The target is a transcriptional coactivator p15 (PC4) C-terminal domain-containing protein from Clostridia.

Target sequence: MVVKNGEITKTFGVISEGKWNKEVNLISWNGRKEQIDIRGWNDTHTECAKGVVLSLEEAKALRDILNGMEL

Starting antibody Fv, with heavy (H:) and light (L:) chains each numbered sequentially: VH: QVQLQQPGTDLVKPGASVKLSCKASGYTFTDYKTHWVKQRPGQGLEWIGNIYPGDGDTNQNEKFKNKATLTVDKSSSTAYMHLSSLTSEDSAVYYCAIRNNETFYWGQGTTLTVSS VL: DIVMTQSQKFMSTSVGDRVSVTCKASQNVFNMVAWYQQKPGQSPKALIYSASKRKSGVPDRFTGSGSGTDFTLTISDVQSEDLTEYFCEQNFLGPVTFGGGTKLEIK

Structure prediction before any mutation:
Amino acid sequence: MVVKNGEITKTFGVISEGKWNKEVNLISWNGRKEQIDIRGWNDTHTECAKGVVLSLEEAKALRDILNGMEL
Amino acid sequence: QVQLQQPGTDLVKPGASVKLSCKASGYTFTDYKTHWVKQRPGQGLEWIGNIYPGDGDTNQNEKFKNKATLTVDKSSSTAYMHLSSLTSEDSAVYYCAIRNNETFYWGQGTTLTVSS
Amino acid sequence: DIVMTQSQKFMSTSVGDRVSVTCKASQNVFNMVAWYQQKPGQSPKALIYSASKRKSGVPDRFTGSGSGTDFTLTISDVQSEDLTEYFCEQNFLGPVTFGGGTKLEIK
Repeated sequence: MVVKNGEITKTFGVISEGKWNKEVNLISWNGRKEQIDIRGWNDTHTECAKGVVLSLEEAKALRDILNGMEL
Repeated sequence: QVQLQQPGTDLVKPGASVKLSCKASGYTFTDYKTHWVKQRPGQGLEWIGNIYPGDGDTNQNEKFKNKATLTVDKSSSTAYMHLSSLTSEDSAVYYCAIRNNETFYWGQGTTLTVSS
Repeated sequence: DIVMTQSQKFMSTSVGDRVSVTCKASQNVFNMVAWYQQKPGQSPKALIYSASKRKSGVPDRFTGSGSGTDFTLTISDVQSEDLTEYFCEQNFLGPVTFGGGTKLEIK
């Protein structure tokens, strides 16, 4: 799926469904190497909200931080 | 506990309209889209559309854009689906549902019978 | 719209068997597939999400597999209460679409 120079190449999961559906995906932006991406999408994956792009190492660090949180 | 309370049955005449209700509890109503799904006997499930109660924004299956109108009443945490110009093809069970990050959570459904 | 096809409307099985229900998407839906069980007169009950993740409280004899376009729900050690209907759902590209269902019957 291609949106404004971004292509979803893999989906990992949905965090929540709301005004935007917050997802964790692997995305290639502007033809660049795919990276882990956290952002909201509309139901058709044709529009997205602002999000963050993570390297594998950043994703691992985030995992460790979240696992250490009192949730 | 997520609960979506729907009336069990409704009987209407062809050409009339009906407003089906879905009373939500056990979650923050305005944070989740409310979905509507039609199930005819032996014909499976068809997604009708959803509405975001926070601002009333809707997404509808093109097939149902002239049949169903989705609204909400935030003060009563109730979603509504208005079905117009009823025919026998509209006889079905209608579910409301919410979806978290995993799957739909379904109401018990309203069985609508359109009969002359 | 993405068509979800369950090619077997009915499947015969026996208690204790292993049975696989299949679902095919008309185009790539990645892993955004769920499986539901529906008993007569009841609303659907979720079993599997993200193609292979089991919902809390669902017995481990239910497993999901697949990605892309081909998906399978496998029931090992079939129990009498499992002899009912199963359908898949894709939620990658709206509108949400469902398979036509597969009813498991006693052999």

All structures and effects on binding described here come from a prediction model, and none has been measured.

The first mutant combines K to F at position H:33, in CDR-H1, with F to M at position L:92, in CDR-L3. In the starting design, our initial template, H:K33 forms a salt bridge with target D43 and rests against target G18, hydrogen bonding to its backbone. L:F92 lies against target H45 and bonds to it through its own backbone.

The pair is computed to be strongly unfavorable, and the model cannot place the mutant reliably on the target. Phenylalanine has neither the charge nor the hydrogen bond donor of lysine, and methionine gives up a flat ring. Either loss could be responsible, so both mutations are set aside.

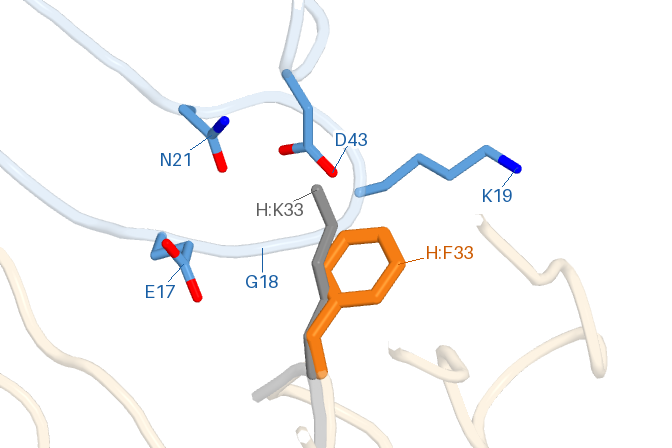
K to F at position H:33, laid onto the earlier pose near target G18 and D43, with the old side chain gray, the new one orange and target residues blue. In every panel, a dashed line is a polar contact in that particular model; the text goes by what most predictions agree on, which may be fewer bonds.

Next comes Y to E at position H:52, in CDR-H2, where the tyrosine covers the target loop residues G18 and K19. This mutation is also computed to be strongly unfavorable, leaving no dependable binding pose. A glutamate might seem a good partner for K19, but H:D55 and H:D57 already supply negative charge there. The mutation probably crowds like charges together while removing a ring that fits the flat glycine backbone and the lysine's hydrocarbon stem.

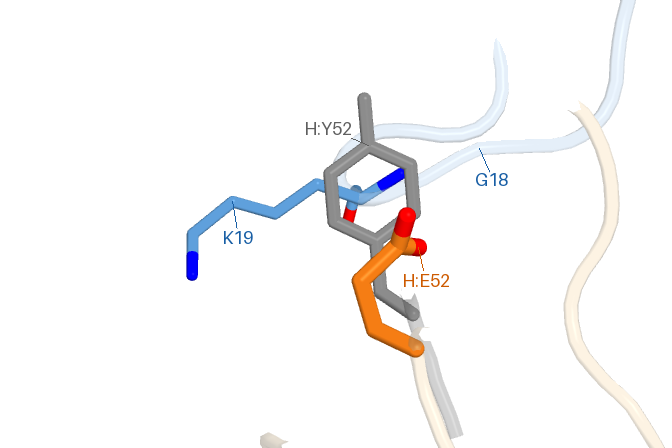
Y to E at position H:52, beside target G18 and K19.

Another mutant pairs Y to A at position H:52 with N to I at position L:31, in CDR-L1. The tyrosine again starts on G18 and K19, while L:N31 hydrogen bonds to target T11, including its backbone. The result is computed to be highly unfavorable, with no trustworthy pose. Alanine removes the ring and the isoleucine side chain cannot hydrogen bond, but their effects cannot be separated. The template is unchanged.

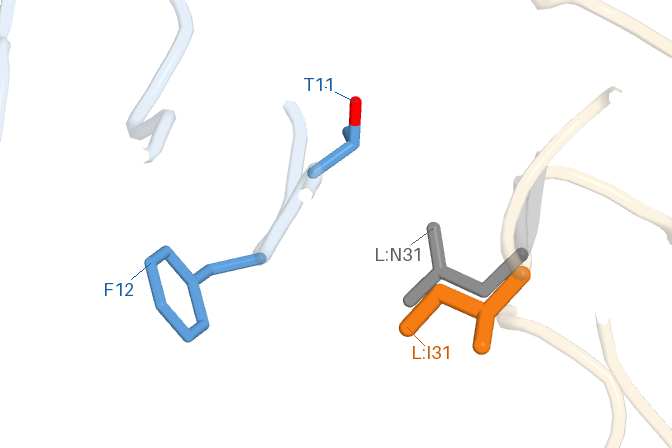
N to I at position L:31, near target T11 and F12.

In CDR-H3, E to Q at position H:102 alters a residue that has no consistent contact with the target. The change is computed to be favorable, and this mutant becomes the template.

H:Q102 settles against target G13 and V14 and hydrogen bonds to the V14 backbone, while neighboring H:N101 gives up its contacts with V14 and I15. Glutamine is nearly the same shape as glutamate, but it is neutral and can donate a hydrogen bond. That likely lets it approach an exposed strand backbone close to the acidic target residue E17.

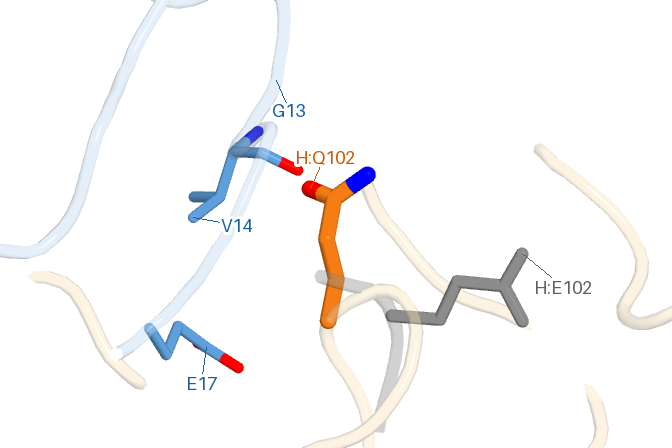
E to Q at position H:102, with target G13, V14 and E17.

On this template we try F to I at position L:30, in CDR-L1, where the phenylalanine stretches along the target strand over I8, T9, K10 and T11. The substitution is computed to be favorable and is carried forward alongside H:Q102.

L:I30 still touches I8, T9 and K10, though no longer T11. Elsewhere, L:K53 gains a hydrogen bond to the backbone of target F12, the H:N101 backbone bonds to E17, and L:F92 reaches target V2. Some interactions disappear, including the hydrogen bond from H:Q102 to V14. The smaller hydrophobic side chain may let the antibody seat itself better, although this mixture of gains and losses offers no single explanation.

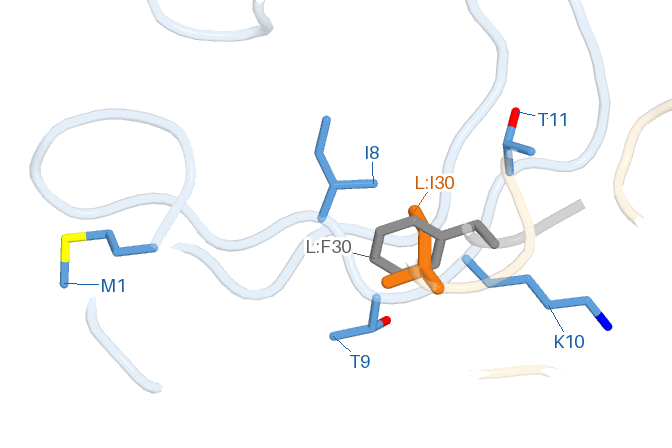
F to I at position L:30, along target I8, T9, K10 and T11.

The following mutant carries K to M at position L:53, in CDR-L2, and G to D at position L:94, in CDR-L3. L:K53 makes the backbone hydrogen bond to F12 just described, and L:G94 only grazes target T44. Together the mutations are computed to be strongly unfavorable, and the pose becomes uncertain. Methionine cannot donate that hydrogen bond, and aspartate would bring a negative charge close to D43. Both are plausible causes, and neither mutation is kept.

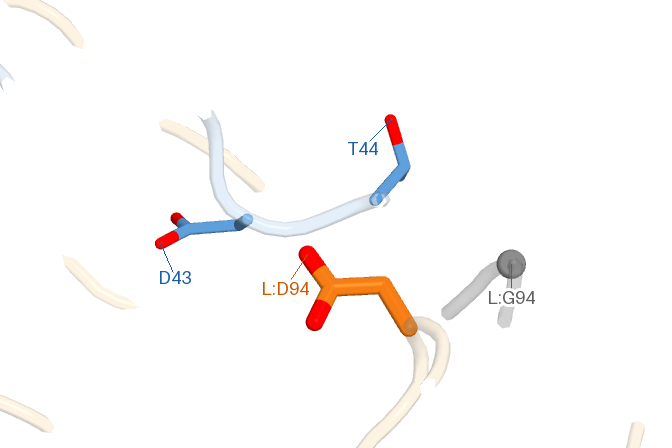
G to D at position L:94, near target D43 and T44.

We then combine Y to F at position H:52 with L to V at position L:93. The tyrosine sits on G18 and K19, and the CDR-L3 leucine has only marginal contact with T44. This mutant is computed to be essentially neutral, so the template stays.

H:F52 covers the same target residues as tyrosine, and L:V93 touches target M1. H:R99 loses its salt bridge to E17 but lies against that residue instead. Unless the mutations offset each other, the ring at H:52 seems to matter more than its hydroxyl.

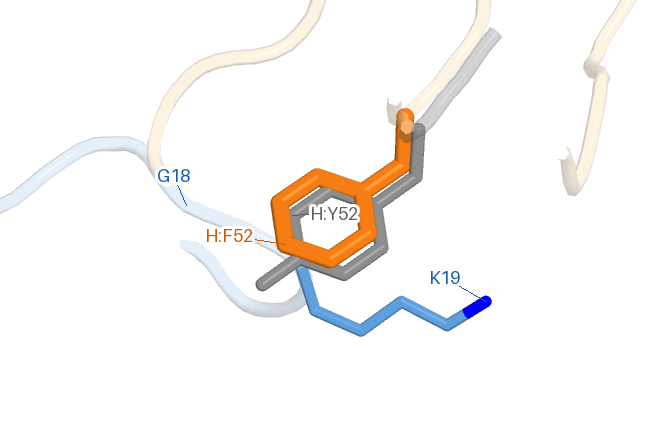
Y to F at position H:52, against target G18 and K19.

K to Q at position H:33 replaces the lysine that pairs with D43 and hydrogen bonds to the G18 backbone. Even as a lone mutation, it is computed to be strongly unfavorable. H:Q33 lies against G18 and K19 but keeps neither polar interaction, and the salt bridge from H:R99 to E17 is lost too. This site between acidic target residues appears to need a positive charge, which would also fit the earlier result for the mutant containing H:F33.

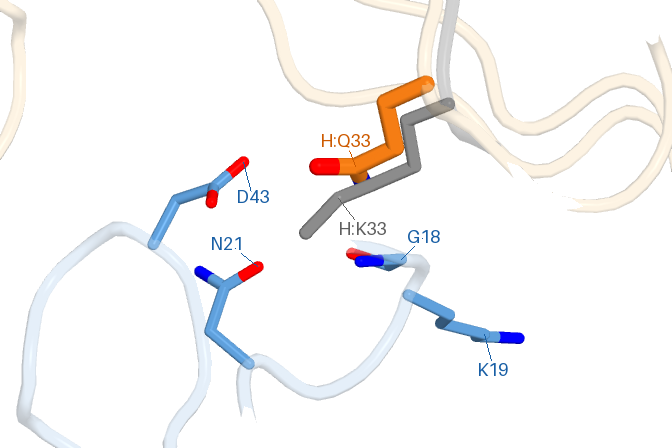
K to Q at position H:33, among target G18, K19, N21 and D43.

F to Y at position L:92 adds a hydroxyl to a ring that, in the current template, nestles against target V2, I8 and H45, with a backbone hydrogen bond to H45. The model computes this to be unfavorable. The backbone bond survives, but the ring's packing does not. A polar tip is probably hard to accommodate among these largely hydrophobic neighbors, so phenylalanine remains.

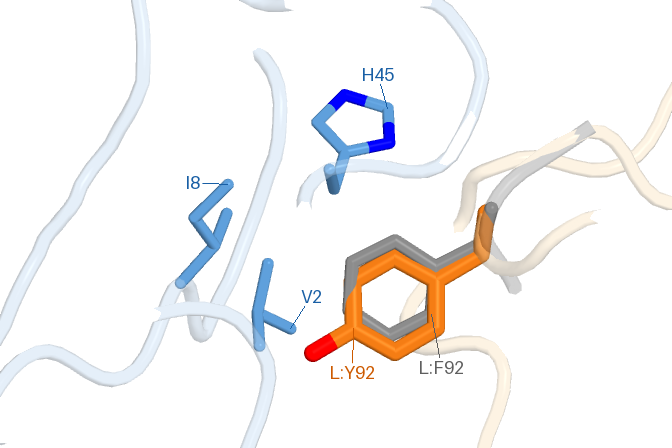
F to Y at position L:92, with target V2, I8 and H45.

Back in CDR-H2, D to T at position H:57 removes an aspartate that forms a salt bridge with K19. The effect is computed to be about neutral, and the mutation is not adopted. H:T57 scarcely reaches K19, while H:K33 picks up a hydrogen bond to target N21. H:D55 still pairs with K19, which may be why this charge is dispensable.

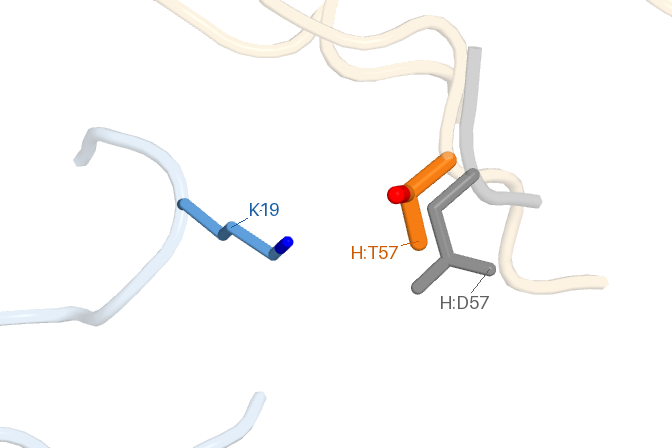
D to T at position H:57, beside target K19.

G to F at position L:94 puts a large ring where glycine just brushes T44. This mutant is computed to be unfavorable. L:F94 does lean on T44, and H:N59 gains a hydrogen bond to D43, but L:F92 loses its packing against V2 and H45 and touches M1 instead. The added bulk seems to displace a useful neighbor, a reminder that a new contact can cost more than it brings.

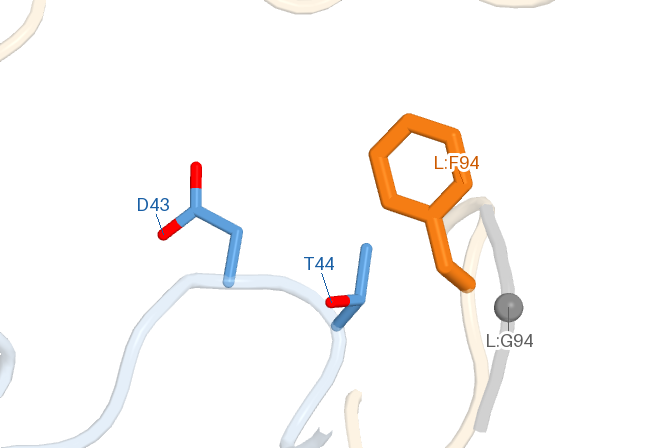
G to F at position L:94, next to target D43 and T44.

The next mutant joins D to G at position H:31, in CDR-H1, with Y to R at position H:52. H:D31 sits at the fringe of E17, G18 and K19, while H:Y52 lies directly on G18 and K19. The combination is computed to be highly unfavorable.

H:G31 only skims E17. H:R52 still touches K19 but leaves G18, and H:D55 and H:D57 lose their salt bridges to K19. Arginine may repel the target lysine and compete for those aspartates, though a contribution from the glycine cannot be excluded.

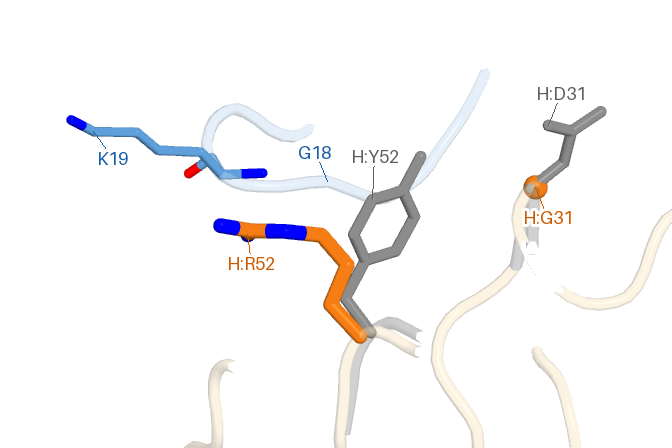
Y to R at position H:52 and D to G at position H:31, with the old binder laid onto the new pose near target G18 and K19.

R to A at position H:99, in CDR-H3, shortens the arginine that forms a salt bridge with E17. It is computed to be unfavorable, and arginine stays. H:A99 touches E17 but cannot balance its charge, and L:F92 loses contact with V2. The salt bridge also vanished in the neutral mutant containing H:F52, so arginine's value may lie in its bulk and nearby charge as much as in one exact pairing.

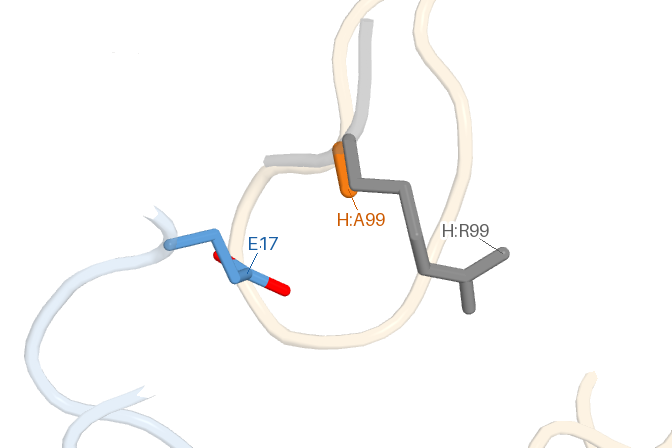
R to A at position H:99, facing target E17.

We next pair Y to I at position H:32, in CDR-H1, with G to A at position L:94. Both original residues are peripheral, with H:Y32 making slight contact with E17 and L:G94 with T44. The pair is computed to be favorable, and both mutations enter the template.

H:I32 remains at the edge of E17, whereas L:A94 fits against D43 and forms a backbone-to-backbone hydrogen bond with it. H:K33 now rests on E17, bonds to it backbone to backbone, and hydrogen bonds to N21, while H:N101 and H:Q102 lose some contacts. A methyl group may steady CDR-L3 without the crowding of phenylalanine, and isoleucine may help position the adjacent lysine. Neither mutation is tested alone, so the gain belongs to the pair.

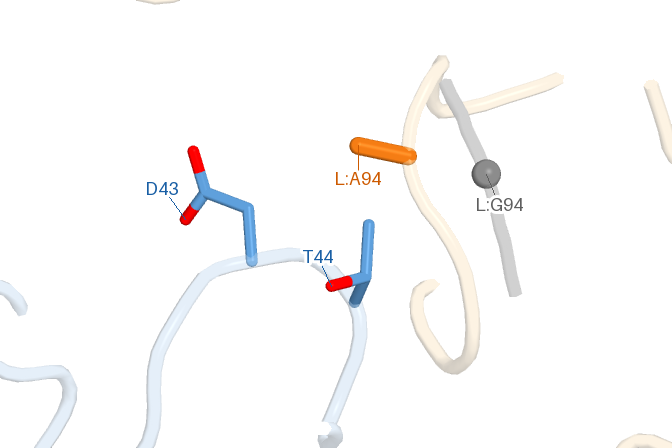
G to A at position L:94, with the old binder laid onto the new pose near target D43 and T44.

M to W at position L:32, in CDR-L1, enlarges a side chain that now fits among target I8, T11 and H45. The outcome is computed to be unfavorable. L:W32 retains T11 and H45 and reaches V14 and E23, but gives up I8. The contacts do not clearly explain the setback, although flexible methionine may follow this surface better than a rigid indole. Methionine is retained.

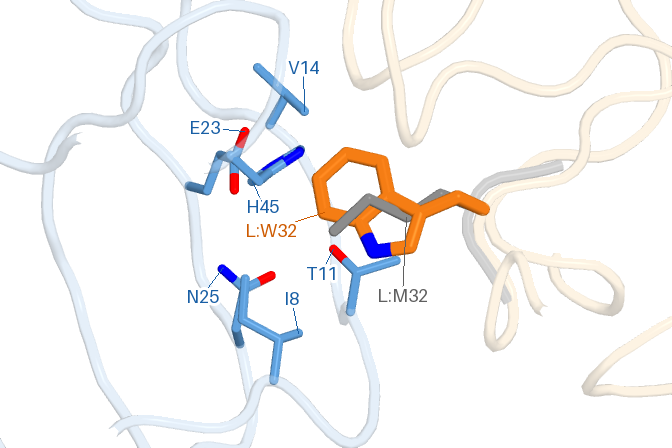
M to W at position L:32, among target I8, T11, V14, E23 and H45.

Y to N at position H:52 is then combined with N to Y at position L:91, in CDR-L3. H:Y52 covers G18 and K19, and L:N91 lies just within reach of V14, E17 and H45. This mutant is computed to be strongly unfavorable.

H:N52 hardly meets G18 or K19, and L:Y91 makes only faint contact with V14 and H45. H:D55 lets go of K19, and H:N50 loses its hydrogen bond to D43. The mutations cannot be judged separately, but the result matches the other mutants that lack an aromatic ring at H:52.

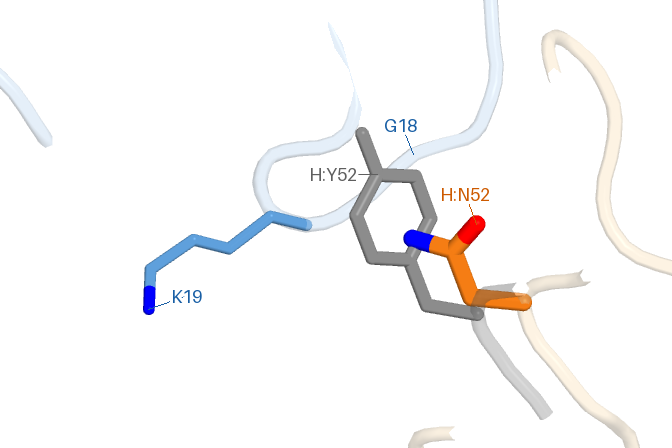
Y to N at position H:52, beside target G18 and K19.

The best design is therefore the template carrying Y to I at position H:32, E to Q at position H:102, F to I at position L:30 and G to A at position L:94. Compared with the starting antibody, it is computed to be strongly favorable, and its interface is predicted with confidence.

Its sequence is: VH: QVQLQQPGTDLVKPGASVKLSCKASGYTFTDIKTHWVKQRPGQGLEWIGNIYPGDGDTNQNEKFKNKATLTVDKSSSTAYMHLSSLTSEDSAVYYCAIRNNQTFYWGQGTTLTVSS VL: DIVMTQSQKFMSTSVGDRVSVTCKASQNVINMVAWYQQKPGQSPKALIYSASKRKSGVPDRFTGSGSGTDFTLTISDVQSEDLTEYFCEQNFLAPVTFGGGTKLEIK

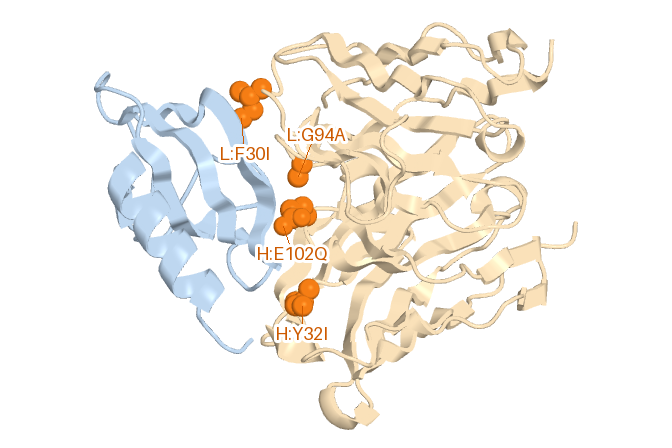
The whole final complex, with the target pale blue, the binder pale orange and the side chains that differ from the start as orange spheres.

For this target, the predictions favor positive charges facing the acidic residues, with lysine at H:33 for D43 and arginine at H:99 for E17. Hydrogen bonds from H:H35 to E17, and from H:N50 and H:N59 to D43, surround them in the final model, though these positions are untested. The G18 and K19 loop is best covered by an aromatic ring at H:52, with H:D55 beside the lysine and the charge at H:57 apparently optional. Near G13, neutral glutamine at H:102 is preferred to glutamate.

On the light chain, the predictions favor moderately sized hydrophobic residues over I8, T11 and H45: isoleucine at L:30, methionine at L:32 and phenylalanine at L:92. L:N31 supplies a hydrogen bond to the T11 backbone, and L:94 suits a small residue against D43, with alanine favored in the company of H:I32. The changes they argue against are neutralizing H:33 or H:99, removing the ring at H:52, adding a hydroxyl at L:92, and placing a bulky aromatic at L:32 or L:94.